Designing a nanobody against a Telluribacter DUF3471 domain-containing protein

The target is a DUF3471 domain-containing protein from Telluribacter: MKKLTLLLLLIWSAAQSQSVTTNNNSAPHKVEDYAGTYQFKDNEYLTNFVVKVTDGALYGEADGNGANKLLPQDQPDVFKSTSQYGSIITFRRDPTSKKVTGLVLRIMDTDMVAERKE

The starting nanobody, numbered sequentially along its chain, is: QVQLQESGGGLVQAGDSLRLSCAASGRTTSSYSMGWFRQAPGKEREFVAGIDRLFGMTHYADFVKGRFTISRDNVKNTVYLQMNSLKPEDTAVYYCAARKGALFDANADKYDYWGQGTQVTVSS

Backbone model:
């Protein structure tokens, strides 16, 4: 049985008061899960997206254009950039390992897919 | 590698309009994010308007307040700055600039290619 140690901070008190509400989808995700370099595939505009953690917050930087804070959204793994593009970043996870493997960067009506470098 | 030449500056009265042109040679403007900057005497160069390479999205400095419009004509390989409702505080040398990055950037240090500038003078 996997330990749910990460779930103990804020969710511990909520999980203790709710007899049926424990699963990985309600667990807080560690911001470190997202850090890394992501490479866009078959994209004439962008080459990479670098995600870093600074003071517990996520920052994303496309092609060296300056880092922008990534604000958590209601859906897990979804963030809104503070950039003037207002991009939405949706991180992708392997369904078995739950590791972050890539992201989709949405600007306006265009989705740009990036894979974690490896 | 791209060469930029501004034109269309001059002396005008407050309330008048001017259209600046930035003709490019060597490379097409569609290969760059393009910007207009200005520099008044004794002041730092400041961003005015930009059109990015990503989707041709336009960006404006807050002081523009809808008075200026940047556009790109790929057939003529030229970027324009339409300036309406000009004010004396718009008096400056206006520069056209280009950068390879696909995204907009207001920081002049991020631009690799610059024109020589065109003077705009707005009298009260």
């Amino acid at each position: 049985m996997k330990k749910l140690t990460l779930l103990l901070l804020l969710i511990w008190s909520a999980a203790q008061s709710q007899s049926v509400t424990t699963n990985n989808n309600s667990a807080p995700h560690k911001v470190e899960d997202y850090a890394g370099t992501y490479q866009f595939k078959d994209n004439e505009y962008l080459t990479n997206f670098v995600v870093k953690v600074t003071d517990g917050a996520l920052y994303g930087e496309a092609d060296g254009n300056g880092a922008n804070k990534l604000l958590p959204q209601d859906q897990p793994d979804v963030f809104k950039s503070t950039s003037q593009y207002g991009s939405i970043i949706t991180f992708r996870r392997d369904p078995t390992s739950k590791k972050v493997t890539g992201l989709v960067l949405r600007i306006m009506d265009t989705d740009m897919v990036a894979e974690r470098k490896e | 590698q791209v060469q930029l030449q501004e034109s269309g500056g001059g002396l005008v009265q407050a309330g008048d309009s001017l259209r600046l042109s930035c003709a490019a040679s060597g490379r097409t403007t569609s290969s760059y994010s393009m910007g207009w900057f200005r520099q008044a005497p004794g002041k730092e160069r400041e961003f005015v308007a930009g059109i990015d390479r990503l989707f041709g999205m336009t960006h404006y400095a807050d002081f523009v307040k809808g008075r200026f419009t940047i556009s790109r004509d790929n057939v003529k390989n030229t970027v324009y700055l339409q300036m309406n409702s000009l004010k004396p505080e718009d008096t400056a040398v206006y520069y056209c600039a280009a950068r390879k990055g696909a995204l907009f950037d207001a920081n002049a240090d991020k631009y690799d290619y610059w024109g020589q500038g065109t003077q705009v003078t707005v009298s009260s």

All structures and binding changes here are computed predictions, not measurements.

Round 1. Could you estimate whether the binder replacements D52→V/R53→V/F104→Y strengthen, weaken or preserve binding?

Prediction: They weaken it, by this estimate. In the starting design, our first template, binder D52 and the backbone of F104 both hydrogen-bond to target Y85, while R53 bonds to the backbone of target E44. Valine can make neither side-chain bond, which may be why the variant has no reliable placement.

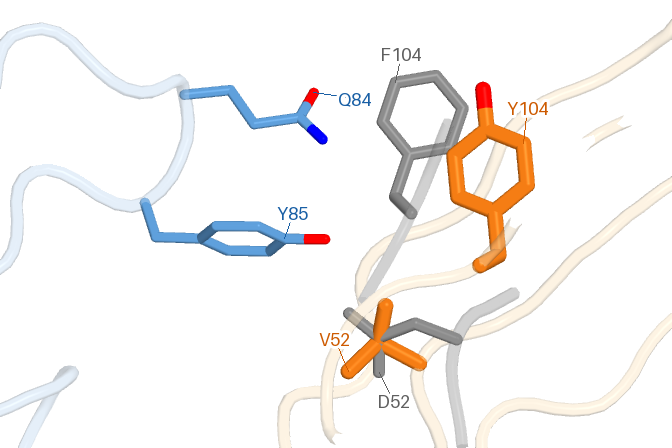
F104→Y and D52→V near target Q84 and Y85, with old side chains gray, new ones orange and target residues blue. These views use one predicted model apiece and draw its polar contacts as dashes; the text goes by what most predictions agree on, which may be fewer bonds.

Round 2. Which direction does affinity move with D52→Y/A102→F?

Prediction: Downward. The binder's small A102 rests against target Y45, and D52 against target Y85. Two added rings might crowd these tyrosines, though the variant's position is too uncertain to tell.

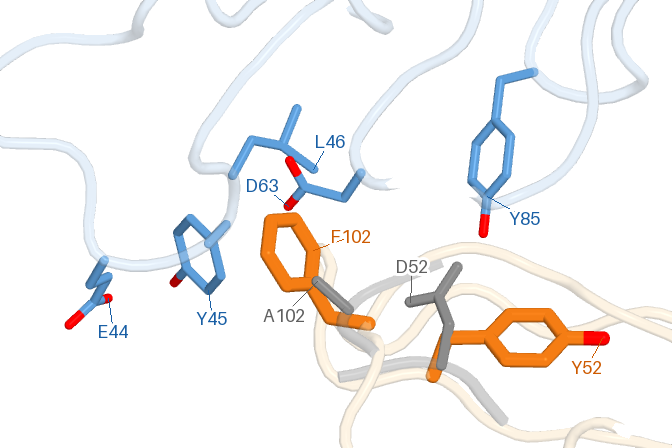
A102→F and D52→Y, overlaid on the template's pose, near target Y45, L46 and Y85.

Round 3. Is M57→G/A102→W predicted to strengthen or weaken binding?

Prediction: Expected to weaken it. Glycine removes the CDR2 side chain lying against target Y85 and M108, while tryptophan demands much more room beside target Y45. Either could explain why no convincing complex emerges.

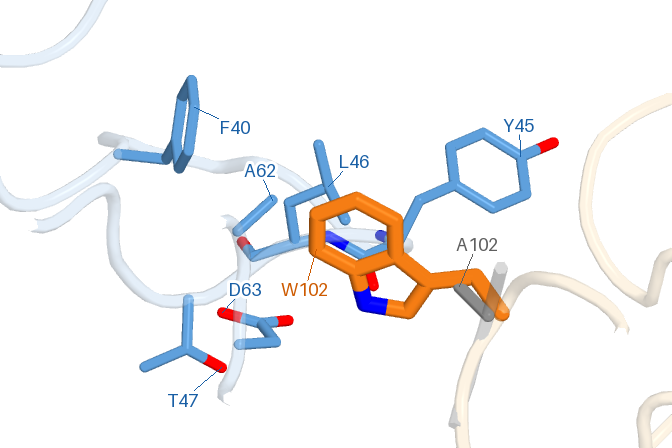
A102→W, overlaid on the template's pose, near target F40, Y45 and L46.

Round 4. What is your best estimate for binding with D52→V/F104→P?

Prediction: Weaker, by this estimate. Binder F104 meets target Q84 and Y85 and bonds to the latter through its backbone. Proline restricts that backbone and lacks an amide hydrogen, while valine forfeits the D52 bond, so the hold on target Y85 may suffer twice. The new contacts cannot be trusted.

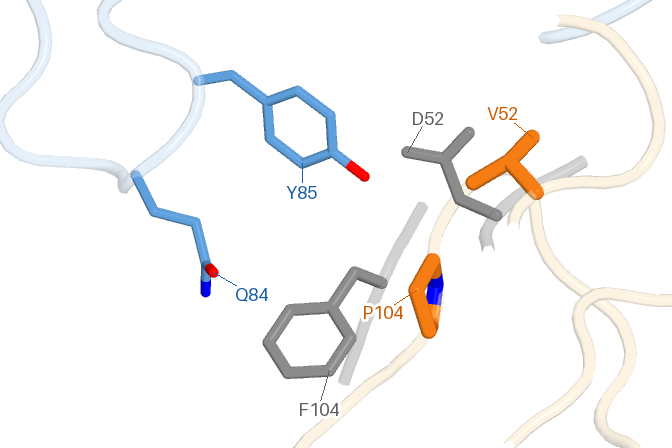
F104→P and D52→V, overlaid on the template's pose, beside target Q84 and Y85.

Round 5. Which way does affinity go with D52→K/A102→N/F104→I?

Prediction: Downward. Lysine reverses the charge beside target Y85, asparagine brings a polar group to target Y45, and isoleucine branches close to the bonded backbone at binder position 104. Without a dependable structure, their effects remain tangled.

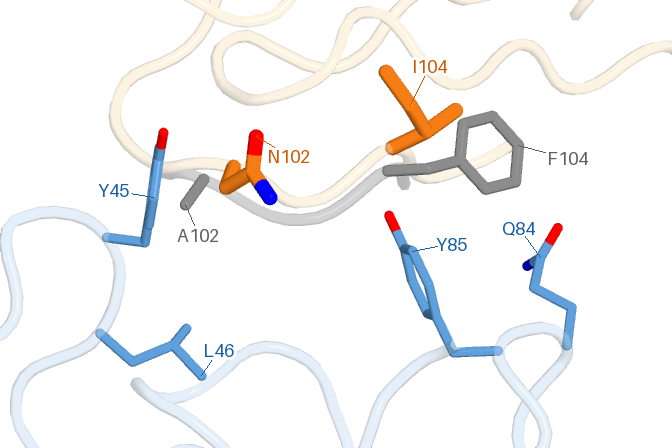
A102→N and F104→I, overlaid on the template's pose, near target Y45, Q84 and Y85.

Round 6. Should R53→Q/F104→M/D105→T strengthen or weaken binding?

Prediction: Expected to weaken it. The binder gives up the arginine bonded to target E44, the ring against target Q84 and Y85, and an aspartate grazing target N65. Its placement becomes uncertain, and no single cause stands out.

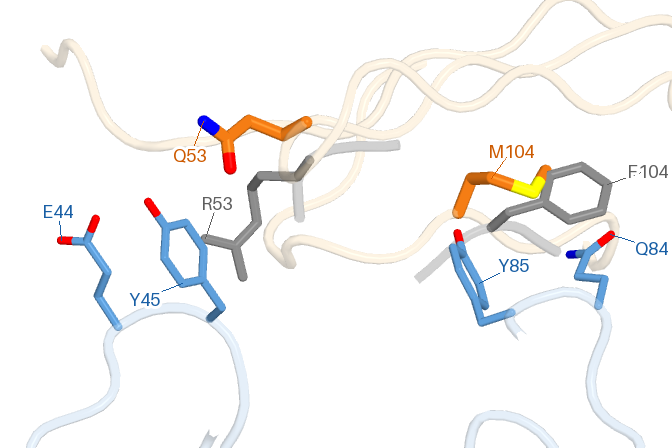
F104→M and R53→Q with target E44, Y45, Q84 and Y85.

Round 7. Would you estimate that L103→I/F104→R strengthens, weakens or preserves binding?

Prediction: Weakens, by this estimate. Binder L103 in CDR3 nestles among target L46, N65 and Y85. Isoleucine is similarly greasy but differently shaped, and arginine adds a charge next door. Either may disturb the fit, and no clear binding arrangement appears.

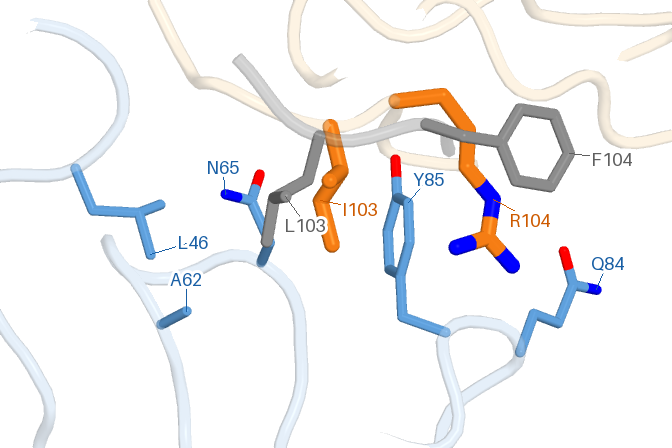
L103→I and F104→R near target L46, N65, Q84 and Y85.

Round 8. Where does affinity move with L54→P/L103→I/F104→L?

Prediction: Downward. Binder L54 touches target Y45 and Y85, and proline could distort its CDR2 loop just as two CDR3 contacts change shape. The variant cannot be placed reliably, and the starting design remains the template.

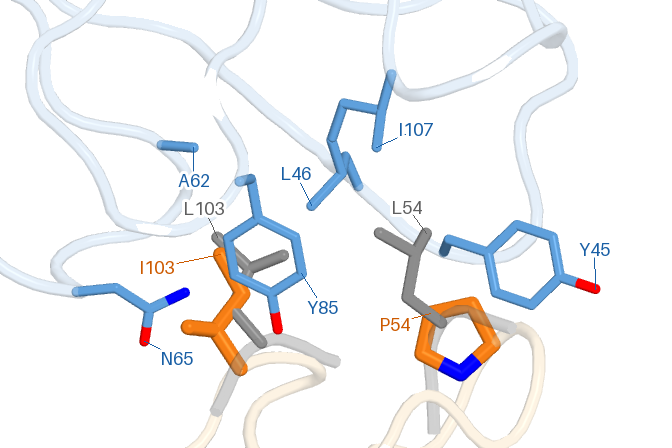
L103→I and L54→P, overlaid on the template's pose, near target Y45, L46, Y85 and I107.

Round 9. Is L54→M/R99→Y predicted to strengthen or weaken binding?

Prediction: Expected to strengthen it. Binder M54 keeps the contact with target Y45 and trades target Y85 for M112, a nonpolar neighbor that its long, flexible chain may reach more easily. Binder Y99 hydrogen-bonds to target N65, as the arginine does in the template.

Elsewhere, binder L103 gains target I107, D105 bonds to target N65, F55 shifts from target T110 to Y85, and R53 loses its bond to target E44. Neither replacement can claim the gain alone, and both carry forward in the new template.

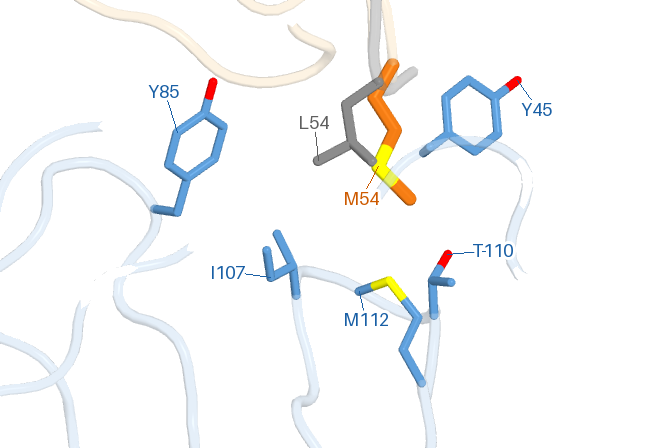
L54→M among target Y45, Y85, I107, T110 and M112.

Round 10. What is your estimate for binding with R53→M/L103→G?

Prediction: Much weaker, by this estimate. Binder L103 now sits against target L46, Y85 and I107, and R53 leans on target Y45. Glycine probably empties that hydrophobic spot and loosens the loop, though the methionine may contribute. No trustworthy complex results.

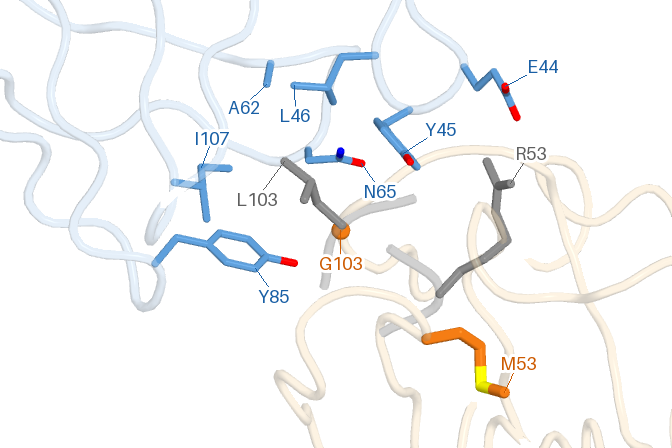
L103→G and R53→M near target Y45, L46, Y85 and I107.

Round 11. Which direction does affinity move with M57→S/D105→P/A106→S?

Prediction: Downward. Binder M57 lies against target Y85, whereas serine only brushes target M108. P105 exchanges a hydrogen bond to target N65 for close packing, which binder Y99 joins, and position 106 makes no lasting contact before or after. Binder R53 also leaves target Y45. Losing methionine's nonpolar reach is a plausible cost.

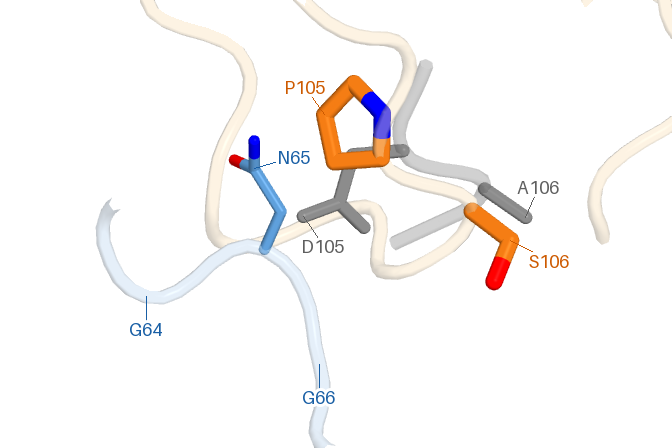
D105→P and A106→S beside target G64, N65 and G66.

Round 12. Should M57→S/F104→L strengthen or weaken binding?

Prediction: Expected to weaken it. Binder S57 again only skims target M108, and L104 keeps the backbone bond to target Y85 without the ring's packing. Binder H59 loses its bond to target Q84, R53 leaves target Y45, and F55 moves from target Y85 to T110. Sharing M57→S with the previous round makes that replacement a suspect, without isolating it.

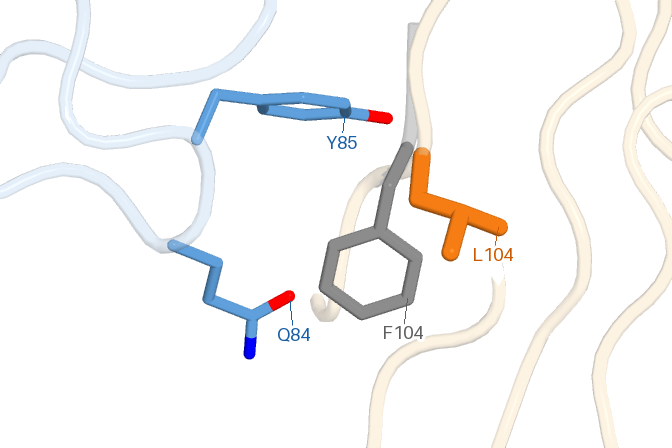
F104→L beside target Q84 and Y85.

Round 13. Could you estimate what D52→S/Y99→F/L103→G does to binding?

Prediction: Weakens it greatly, by this estimate. Serine shortens a hydrogen-bond partner of target Y85, phenylalanine lacks the hydroxyl for bonding to target N65, and glycine again removes the binder's central leucine. All three may contribute, and the pose is left unresolved.

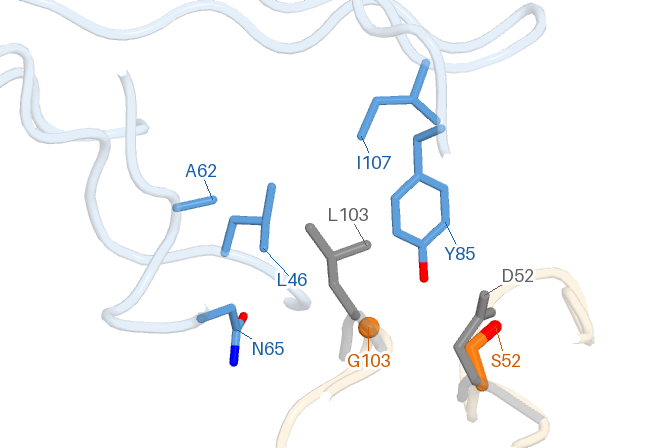
L103→G and D52→S, overlaid on the template's pose, near target L46, Y85 and I107.

Round 14. Which way does affinity go with A102→P/F104→T?

Prediction: Sharply downward. These binder positions flank L103 and meet target Y45, Q84 and Y85. A rigid proline and a small, beta-branched threonine could reshape this stretch of CDR3, although there is no dependable structure to confirm it.

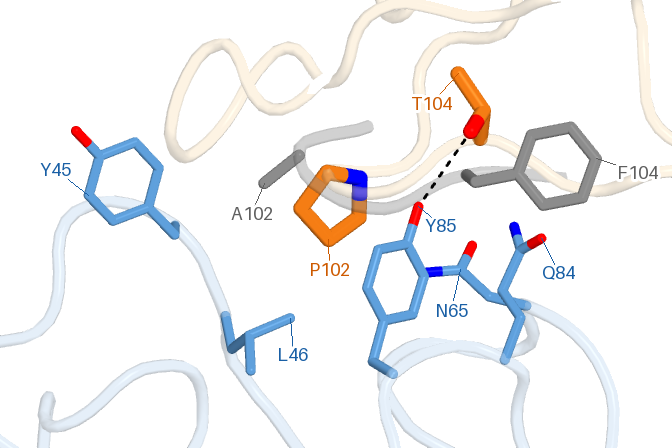
F104→T and A102→P near target Y45, Q84 and Y85.

Round 15. Is F104→L/D105→P/A106→D predicted to strengthen or weaken binding?

Prediction: Expected to strengthen it greatly. Binder L104 gives up the ring's packing, but its backbone now bonds to both target Q84 and Y85. P105 trades a hydrogen bond for packing against target N65, and position 106, previously without a stable partner, forms a backbone-to-backbone bond with that same residue. Binder Y99 also settles against target N65, H59 against target Q84 and F55 against target T110. Lost are the R53 contact with target Y45, and both the F55 contact and the H59 hydrogen bond with target Y85.

Because the new bonds use the backbone, loop shape may matter more than the aspartate's charge. F104→L and D105→P also appear in less favorable variants, so they may need each other, D106 or an intact M57. All three replacements join the template.

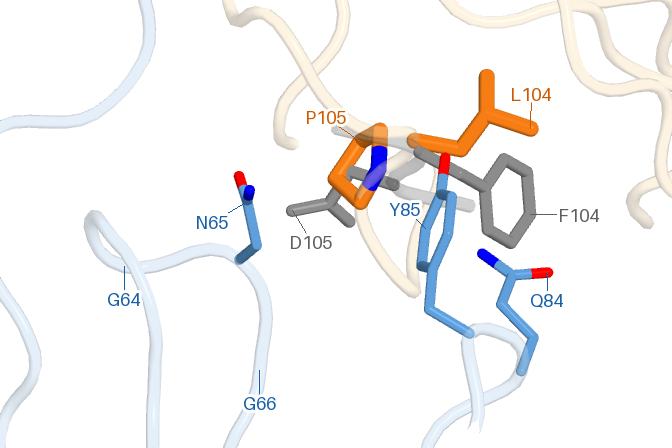
F104→L and D105→P with target G64, N65, G66, Q84 and Y85.

Round 16. Would you estimate that L104→V/D106→E strengthens, weakens or preserves binding?

Prediction: Weakens, by this estimate. Binder V104 keeps the backbone bond to target Y85 but loses the one to Q84, and E106 merely grazes target N65 and Q84. New bonds from binder H59, Y60 and K110 to target Y85, Q84 and D63, respectively, apparently do not compensate. Even conservative replacements seem able to upset this loop's alignment.

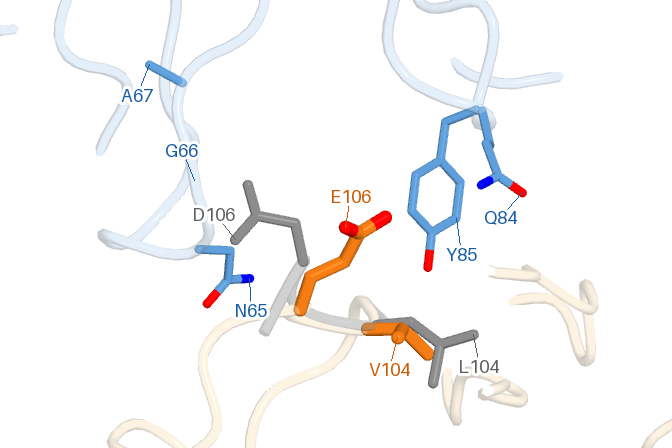
L104→V and D106→E near target N65, Q84 and Y85.

Round 17. Where does affinity move with R53→L/L103→I/P105→M?

Prediction: Steeply downward. Binder R53 has only glancing contact with target E44 and Y45, so the likelier costs are reshaping L103 against target L46, Y85 and I107, and losing proline's stiffness beside target N65. The variant's placement is too doubtful to decide.

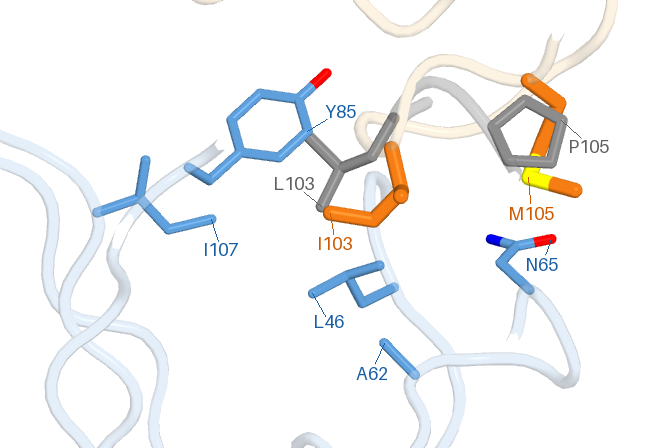
L103→I and P105→M near target L46, N65, Y85 and I107.

The best design is the round 15 template, which carries L54→M/R99→Y/F104→L/D105→P/A106→D, has a confidently modelled interface and is predicted to bind far better than the start: QVQLQESGGGLVQAGDSLRLSCAASGRTTSSYSMGWFRQAPGKEREFVAGIDRMFGMTHYADFVKGRFTISRDNVKNTVYLQMNSLKPEDTAVYYCAAYKGALLPDNADKYDYWGQGTQVTVSS

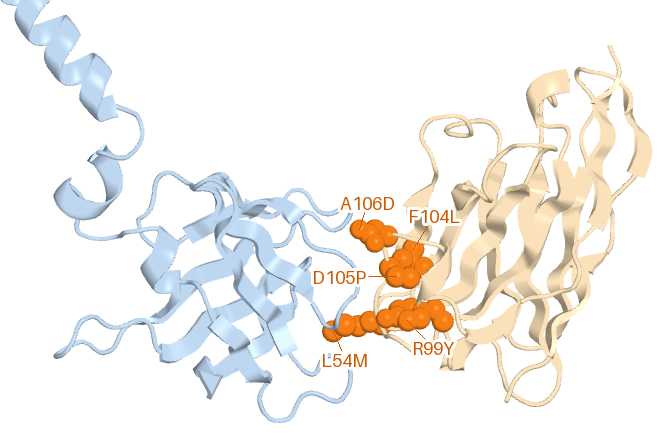
The final complex, with the target pale blue, the binder pale orange and the replaced side chains as orange spheres.

The predictions favor a binder that surrounds target Y85 and covers the nonpolar surface nearby. In CDR2, that means a hydrogen-bonding D52 at target Y85, a flexible M54 against target Y45 and M112, an aromatic F55 against target I107, M108 and T110, a long M57 against target Y85 and M108, and H59 against target Q84 and Y85. In CDR3, they favor Y99 bonded to target N65, a small A102 beside target Y45, and L103 among target L46, Y85 and I107, followed by L104, P105 and D106, a stretch whose backbone bonds to target Q84, Y85 and N65.

They disfavor variants that replace binder D52 or A102, shorten M57, put glycine or isoleucine at 103, or disturb the backbone bonds at 104 and 106. Every round changes several residues, so these preferences hold most firmly as combinations.